Designing a nanobody against a PadR family transcriptional regulator

Target, a PadR family transcriptional regulator: MKVTHSLALVALAMIQMNQEGDGYIWGYQLTKRSGVRSGVLYPQLDRMLAEGWLEDHWEERAADQKRPARRYYTLTDEGRIELGAVAHRVNTEPRFASMKGVFA

Starting nanobody: QVQLQESGGGLVQPGGSLTLSCAASGYGSFILAMGWFRQAPGKENEGVAAINTVFGDTTYADSVKGRFTISRDNAKDTVYLRMNSLKPEDTAIYYCASLSIDADTGKATRYWGQGTQVTVSS

Every structure and every change in binding described here is a computed prediction, not a measurement.

1. Would you keep the R110I variant or drop it? Result: Either way; predicted binding hardly shifts. In the binder's CDR3, Arg110 lies against target Val102 and hydrogen-bonds to the backbone of Gly101 and Val102. Isoleucine keeps the packing but loses the bonds, and binder Thr59 leaves target Phe103. Those bonds seem to add little in this pose. The starting design remains the reference, the best so far and the basis for further edits.

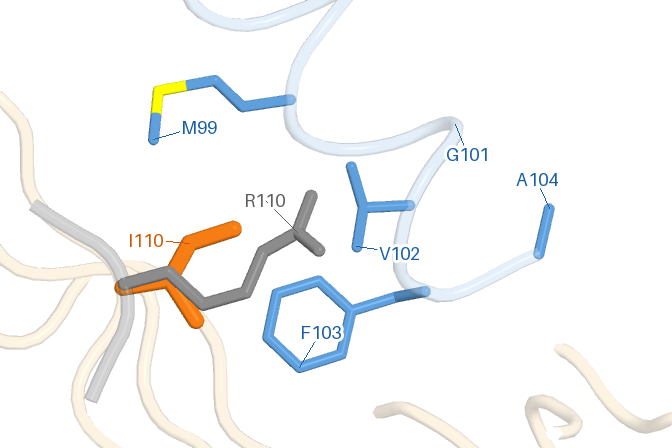
R110I beside target Gly101, Val102 and Phe103, with the old side chain gray, the new one orange and target residues blue. Each close-up shows one of several predicted models, with close polar atoms joined by dashes; only those that persist from model to model count as bonds in the text.

2. Does S29R/F30L confer improved recognition of the target? Result: No, predicted recognition worsens greatly. In the reference's CDR1, Ser29 grazes target Arg33, Ser34 and Gly35, while Phe30 rests on a helical patch of target Leu9, Leu12, Ala13, Gln16 and Ser34. The variant cannot be placed reliably. Repulsion from target Arg33 or loss of the aromatic ring could be responsible.

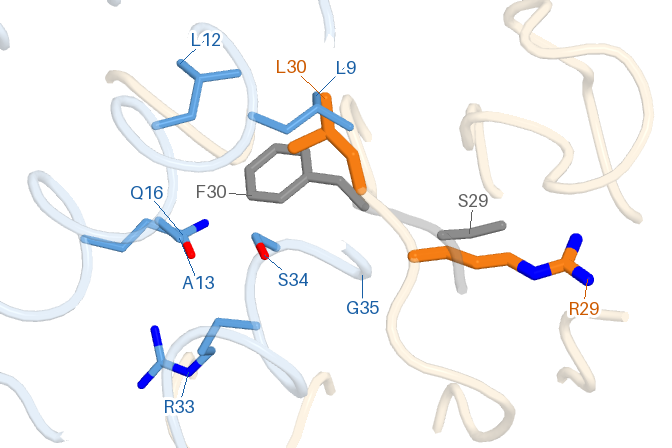
S29R/F30L laid onto the reference pose, near target Leu9, Leu12, Arg33 and Ser34.

3. Can you determine whether binding rises after S29V/G106F? Result: Yes, predicted binding rises sharply, and this variant becomes the reference. Binder Val29, like the serine, only skims the target. In CDR3, Gly106 made little contact, whereas Phe106 packs against target His5, Ser6, Leu9 and Met99 and forms a backbone hydrogen bond to target Ser98. The pose shifts: binder Ala108 also bonds to that serine and binder Ala97 meets target Phe103, though some packing elsewhere is lost. A ring covering nonpolar surface is a plausible explanation, but neither edit is tested alone.

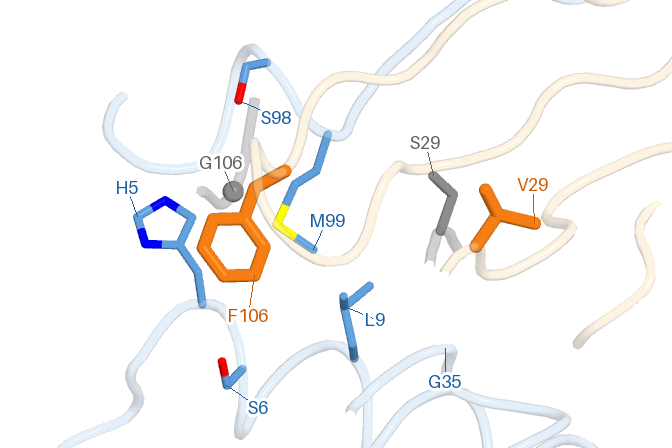
S29V/G106F with target His5, Ser6, Leu9, Gly35, Ser98 and Met99.

4. Would you keep the I101M variant or drop it? Result: Drop it; modelled binding suffers. In CDR3, Ile101 touches target Leu9 and Met99, and methionine keeps both while reaching target Ser98. Some packing appears in CDR1 and CDR2, but binder Phe106 and Ala108 lose target Met99, and Ala108 loses its backbone bond. The longer, more flexible side chain may unsettle its own loop.

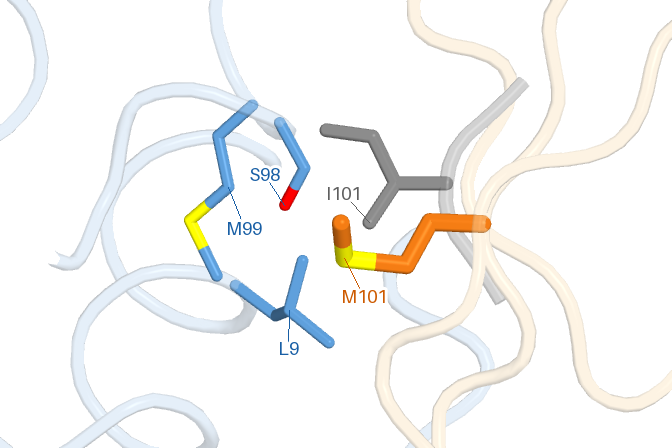
I101M with target Leu9, Ser98 and Met99.

5. Does L32R/L99F improve recognition of the target? Result: No, recognition is predicted to be much poorer. In CDR1, Leu32 only brushes target Met99, while arginine lies along Met99, Lys100 and Gly101 and bonds to the Lys100 backbone. In CDR3, Leu99 sits against target Gly101, Val102 and Phe103, but phenylalanine makes only glancing contact. Binder Ala108 also loses its backbone bond. The lost interactions may outweigh the new ones, though the edits cannot be judged separately.

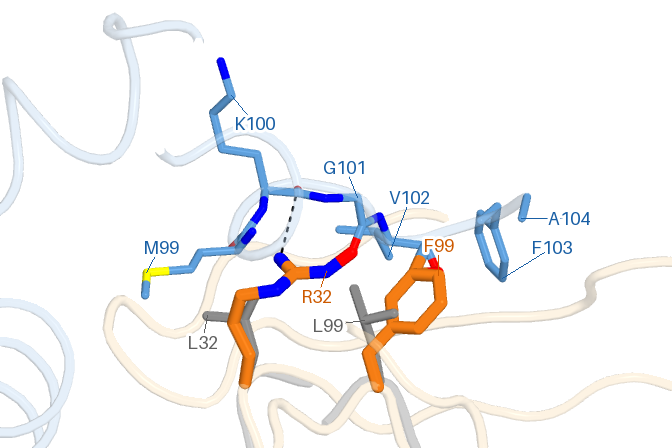
L32R/L99F with the target stretch from Met99 to Ala104.

6. Does binding rise after F30L/R110W? Result: No, computed binding falls steeply. Binder Leu30 keeps the phenylalanine's partners, target Leu9, Leu12, Ala13 and Ser34, and adds Arg33. Binder Trp110 leans on target Phe103 in place of arginine's hydrogen bonds to the Val102 and Phe103 backbone, and binder Ala97 loses its hold on Phe103. Leucine may fill the patch less well, or tryptophan may be too bulky.

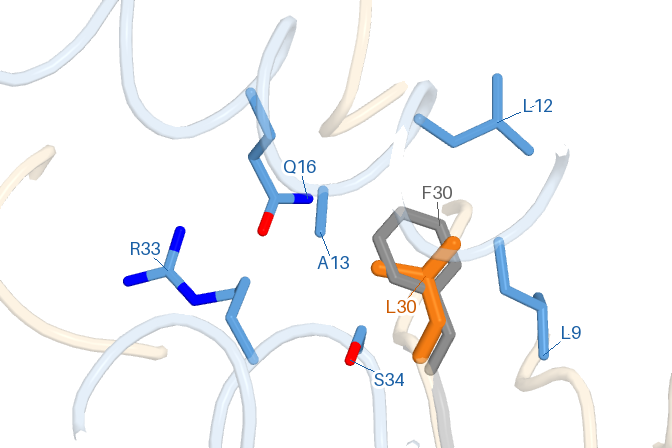
F30L with target Leu9, Leu12, Ala13, Arg33 and Ser34.

7. Should the F30D variant be kept or dropped? Result: Drop it; predicted binding suffers badly. Binder Phe30 covers target Leu9, Leu12, Ala13 and Ser34, and with aspartate no dependable pose emerges. This single edit suggests that the largely hydrophobic patch accepts a ring far more readily than a short, charged group, which is costly to remove from water.

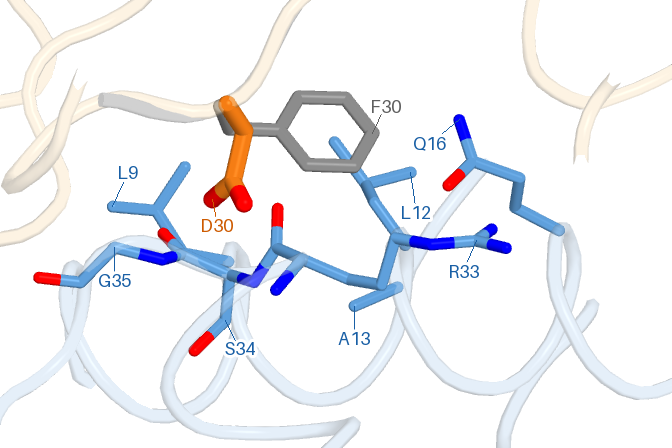
F30D laid onto the reference pose, near target Leu9, Leu12, Ala13 and Ser34.

8. Does A33P confer better recognition of the target? Result: No, modelled recognition is far worse. Ala33, in CDR1, nestles against target Phe103, and the proline variant has no trustworthy placement. Proline restricts the backbone and removes an amide hydrogen, so it may distort the binder surface that receives the target's ring.

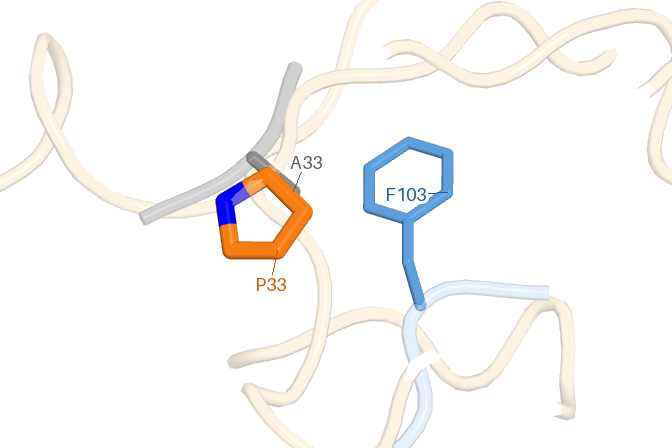
A33P laid onto the reference pose, beside target Phe103.

9. Can you tell whether binding rises after G35L/I101N? Result: It is predicted to fall a long way. In CDR1, Gly35 scarcely reaches target Phe103. Leucine contacts both Val102 and Phe103, but binder Phe37 and Ala97 lose that ring, as if crowded out. Binder Asn101 keeps target Leu9 and trades packing on Met99 for a hydrogen bond to target Ser98. Either the added bulk or a polar amide in a nonpolar spot could explain the fall.

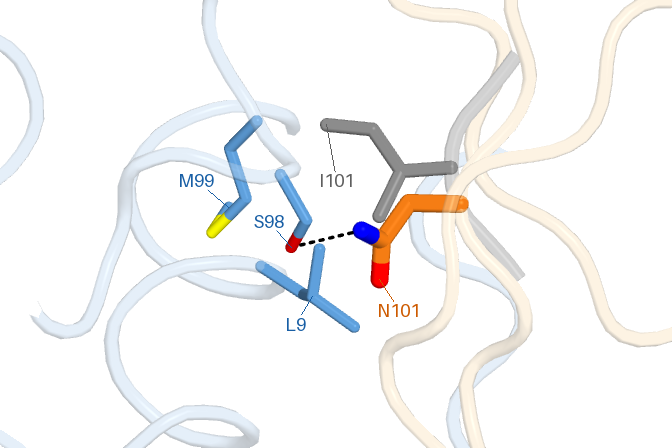
I101N with target Leu9, Ser98 and Met99.

10. Would you keep S98E or drop it? Result: Drop it; expected binding is much weaker. The binder's Ser98, at the base of CDR3, lightly touches target Phe103. With glutamate the complex cannot be modelled with confidence. A longer, charged side chain may fit poorly near that ring or disturb the loop's footing.

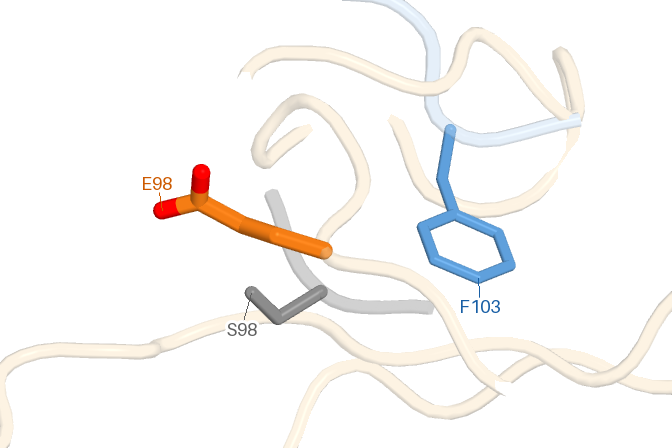
S98E laid onto the reference pose, beside target Phe103.

11. Does A108L confer improved recognition? Result: No, predicted recognition deteriorates severely. In CDR3, Ala108 touches target Met99 and shares a backbone-to-backbone hydrogen bond with target Ser98. The leucine variant finds no convincing pose. Where two backbones approach so closely, there may be room only for a small side chain.

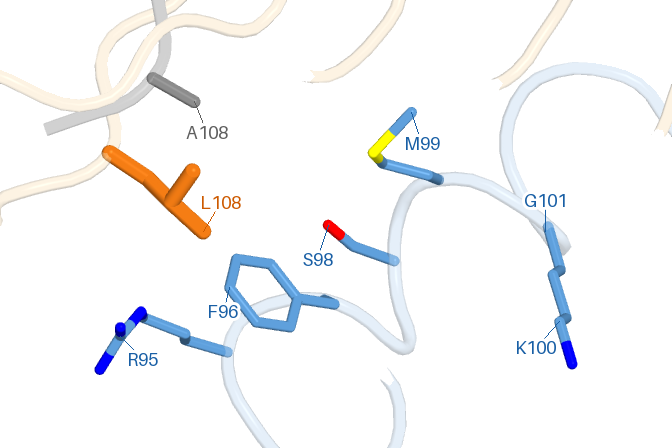
A108L with target Arg95, Phe96, Ser98 and Met99.

12. Does binding rise after V54Q? Result: No, modelled binding drops sharply. In CDR2, Val54 rests on Ile15 of a target helix. Glutamine instead contacts target Leu12 and bonds to its backbone, while binder Ala103 loses target Val36. The new hydrogen bond apparently fails to make up for the lost nonpolar fit.

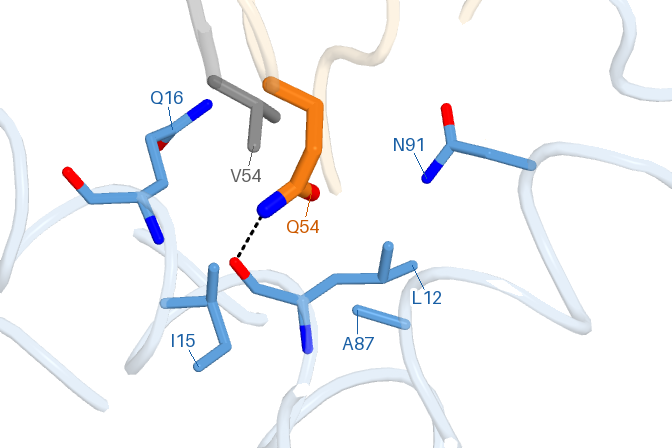
V54Q with target Leu12, Ile15 and Gln16.

13. Would you keep the F106Q/K107Y variant or drop it? Result: Drop it; computed binding suffers heavily. Binder Phe106 spans target His5, Ser6, Leu9 and Met99, whereas its neighbour Lys107 only grazes target Ser98. The variant's placement is uncertain. Replacing the ring with a polar amide is a likely cause, but the tyrosine could also contribute.

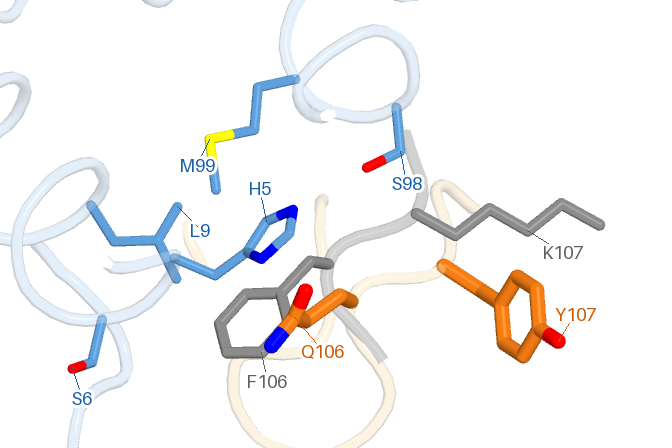
F106Q/K107Y with target His5, Ser6, Leu9, Ser98 and Met99.

14. Does F55E/D104Y improve recognition of the target? Result: No, predicted recognition worsens. In CDR2, Phe55 lies on target Ile15, while glutamate hydrogen-bonds to target His88 and Asn91. In CDR3, Asp104 forms a salt bridge with target Arg37, while tyrosine finds no lasting partner. The new bonds may not repay the lost packing and charge pair, although the pose also shifts and neither edit is isolated.

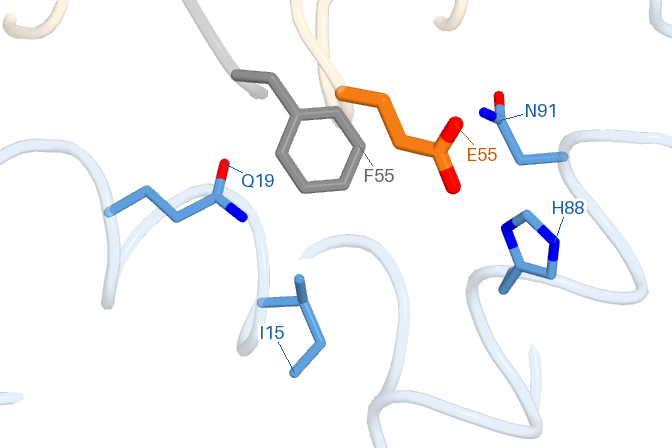
F55E with target Ile15, Gln19, His88 and Asn91.

15. Can you determine whether binding rises after A103Y? Result: Predicted binding falls far below the reference. Ala103, in CDR3, tucks against the target loop at Gly35 and Val36. Tyrosine yields no reliable complex, perhaps because a site that suits a methyl group cannot hold a large ring.

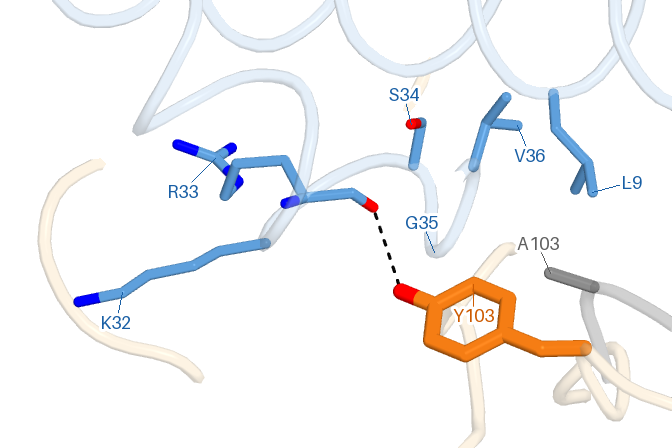
A103Y with target Leu9, Ser34, Gly35 and Val36.

16. Should V54W/S98T be kept or dropped? Result: Drop it; modelled binding weakens greatly. Binder Val54 meets target Ile15, and binder Ser98 sits just within reach of target Phe103. With both changed, the pose is unresolved. Tryptophan adds considerable bulk and threonine adds a branch near the backbone, so crowding at either site is possible.

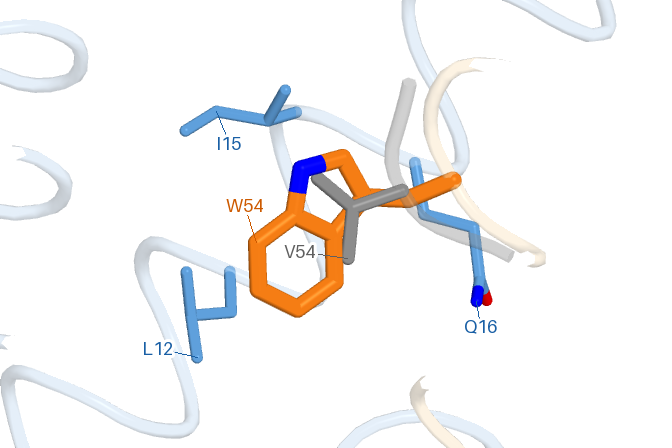
V54W laid onto the reference pose, near target Leu12, Ile15 and Gln16.

17. Does K107E confer improved recognition of the target? Result: Yes, predicted recognition improves, and this variant becomes the reference. In CDR3, Lys107 brushes target Ser98, and glutamate likewise only brushes target Phe96. The pose shifts: binder Phe30, Leu32 and Phe37 gain target Gln16, Phe96 and Val102, respectively, while binder Ala97, Leu99 and Ile101 lose target Phe103, Gly101 and Met99. The glutamate's own contacts do not explain the gain, so the charge reversal may act indirectly.

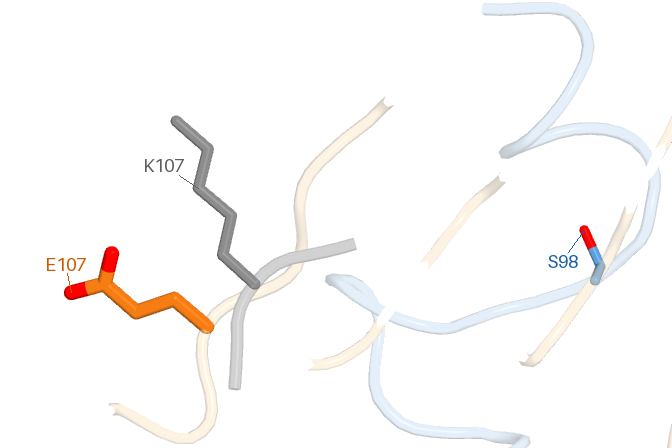
K107E beside target Ser98.

The best design overall carries S29V/G106F/K107E. Its interface is modelled with confidence, and it is predicted to bind far better than the starting nanobody.

Final sequence: QVQLQESGGGLVQPGGSLTLSCAASGYGVFILAMGWFRQAPGKENEGVAAINTVFGDTTYADSVKGRFTISRDNAKDTVYLRMNSLKPEDTAIYYCASLSIDADTFEATRYWGQGTQVTVSS

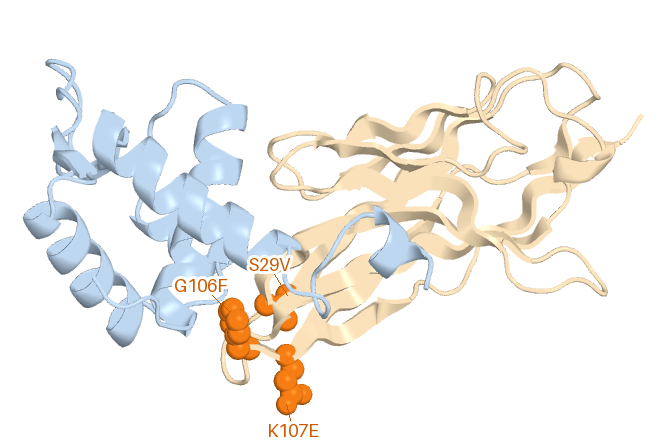
The whole final complex, with the target pale blue, the binder pale orange and the side chains changed by S29V/G106F/K107E as orange spheres.

For this target, the predictions favor aromatic rings on the nonpolar faces of its helices. In the final model, binder Phe30 covers target Leu12, Ala13, Gln16 and Ser34. Binder Phe106, introduced together with Val29, sits among target His5, Ala8, Leu9, Val90, Arg95 and Phe96. Branched hydrophobic side chains suit binder positions 54 and 101, with valine on target Ile15 and isoleucine on target Leu9 and Phe96. Binder Leu32 and Leu99 also meet Phe96, while binder Phe37 and Ala50 receive target Val102 and Phe103.

Polar contacts, untested by these edits, join binder Asn52, Thr53 and Arg72 to target Asn91, Gln16 and Glu20, respectively. Glutamate is favored over lysine at binder position 107 despite making little contact, and position 110 tolerates isoleucine, at least in the starting design.

The predictions also favor keeping binder Ala33, Ser98, Ala103 and Ala108 small. They argue against proline at 33, negative charge at 30 or 98, and trading a close nonpolar fit for a new hydrogen bond.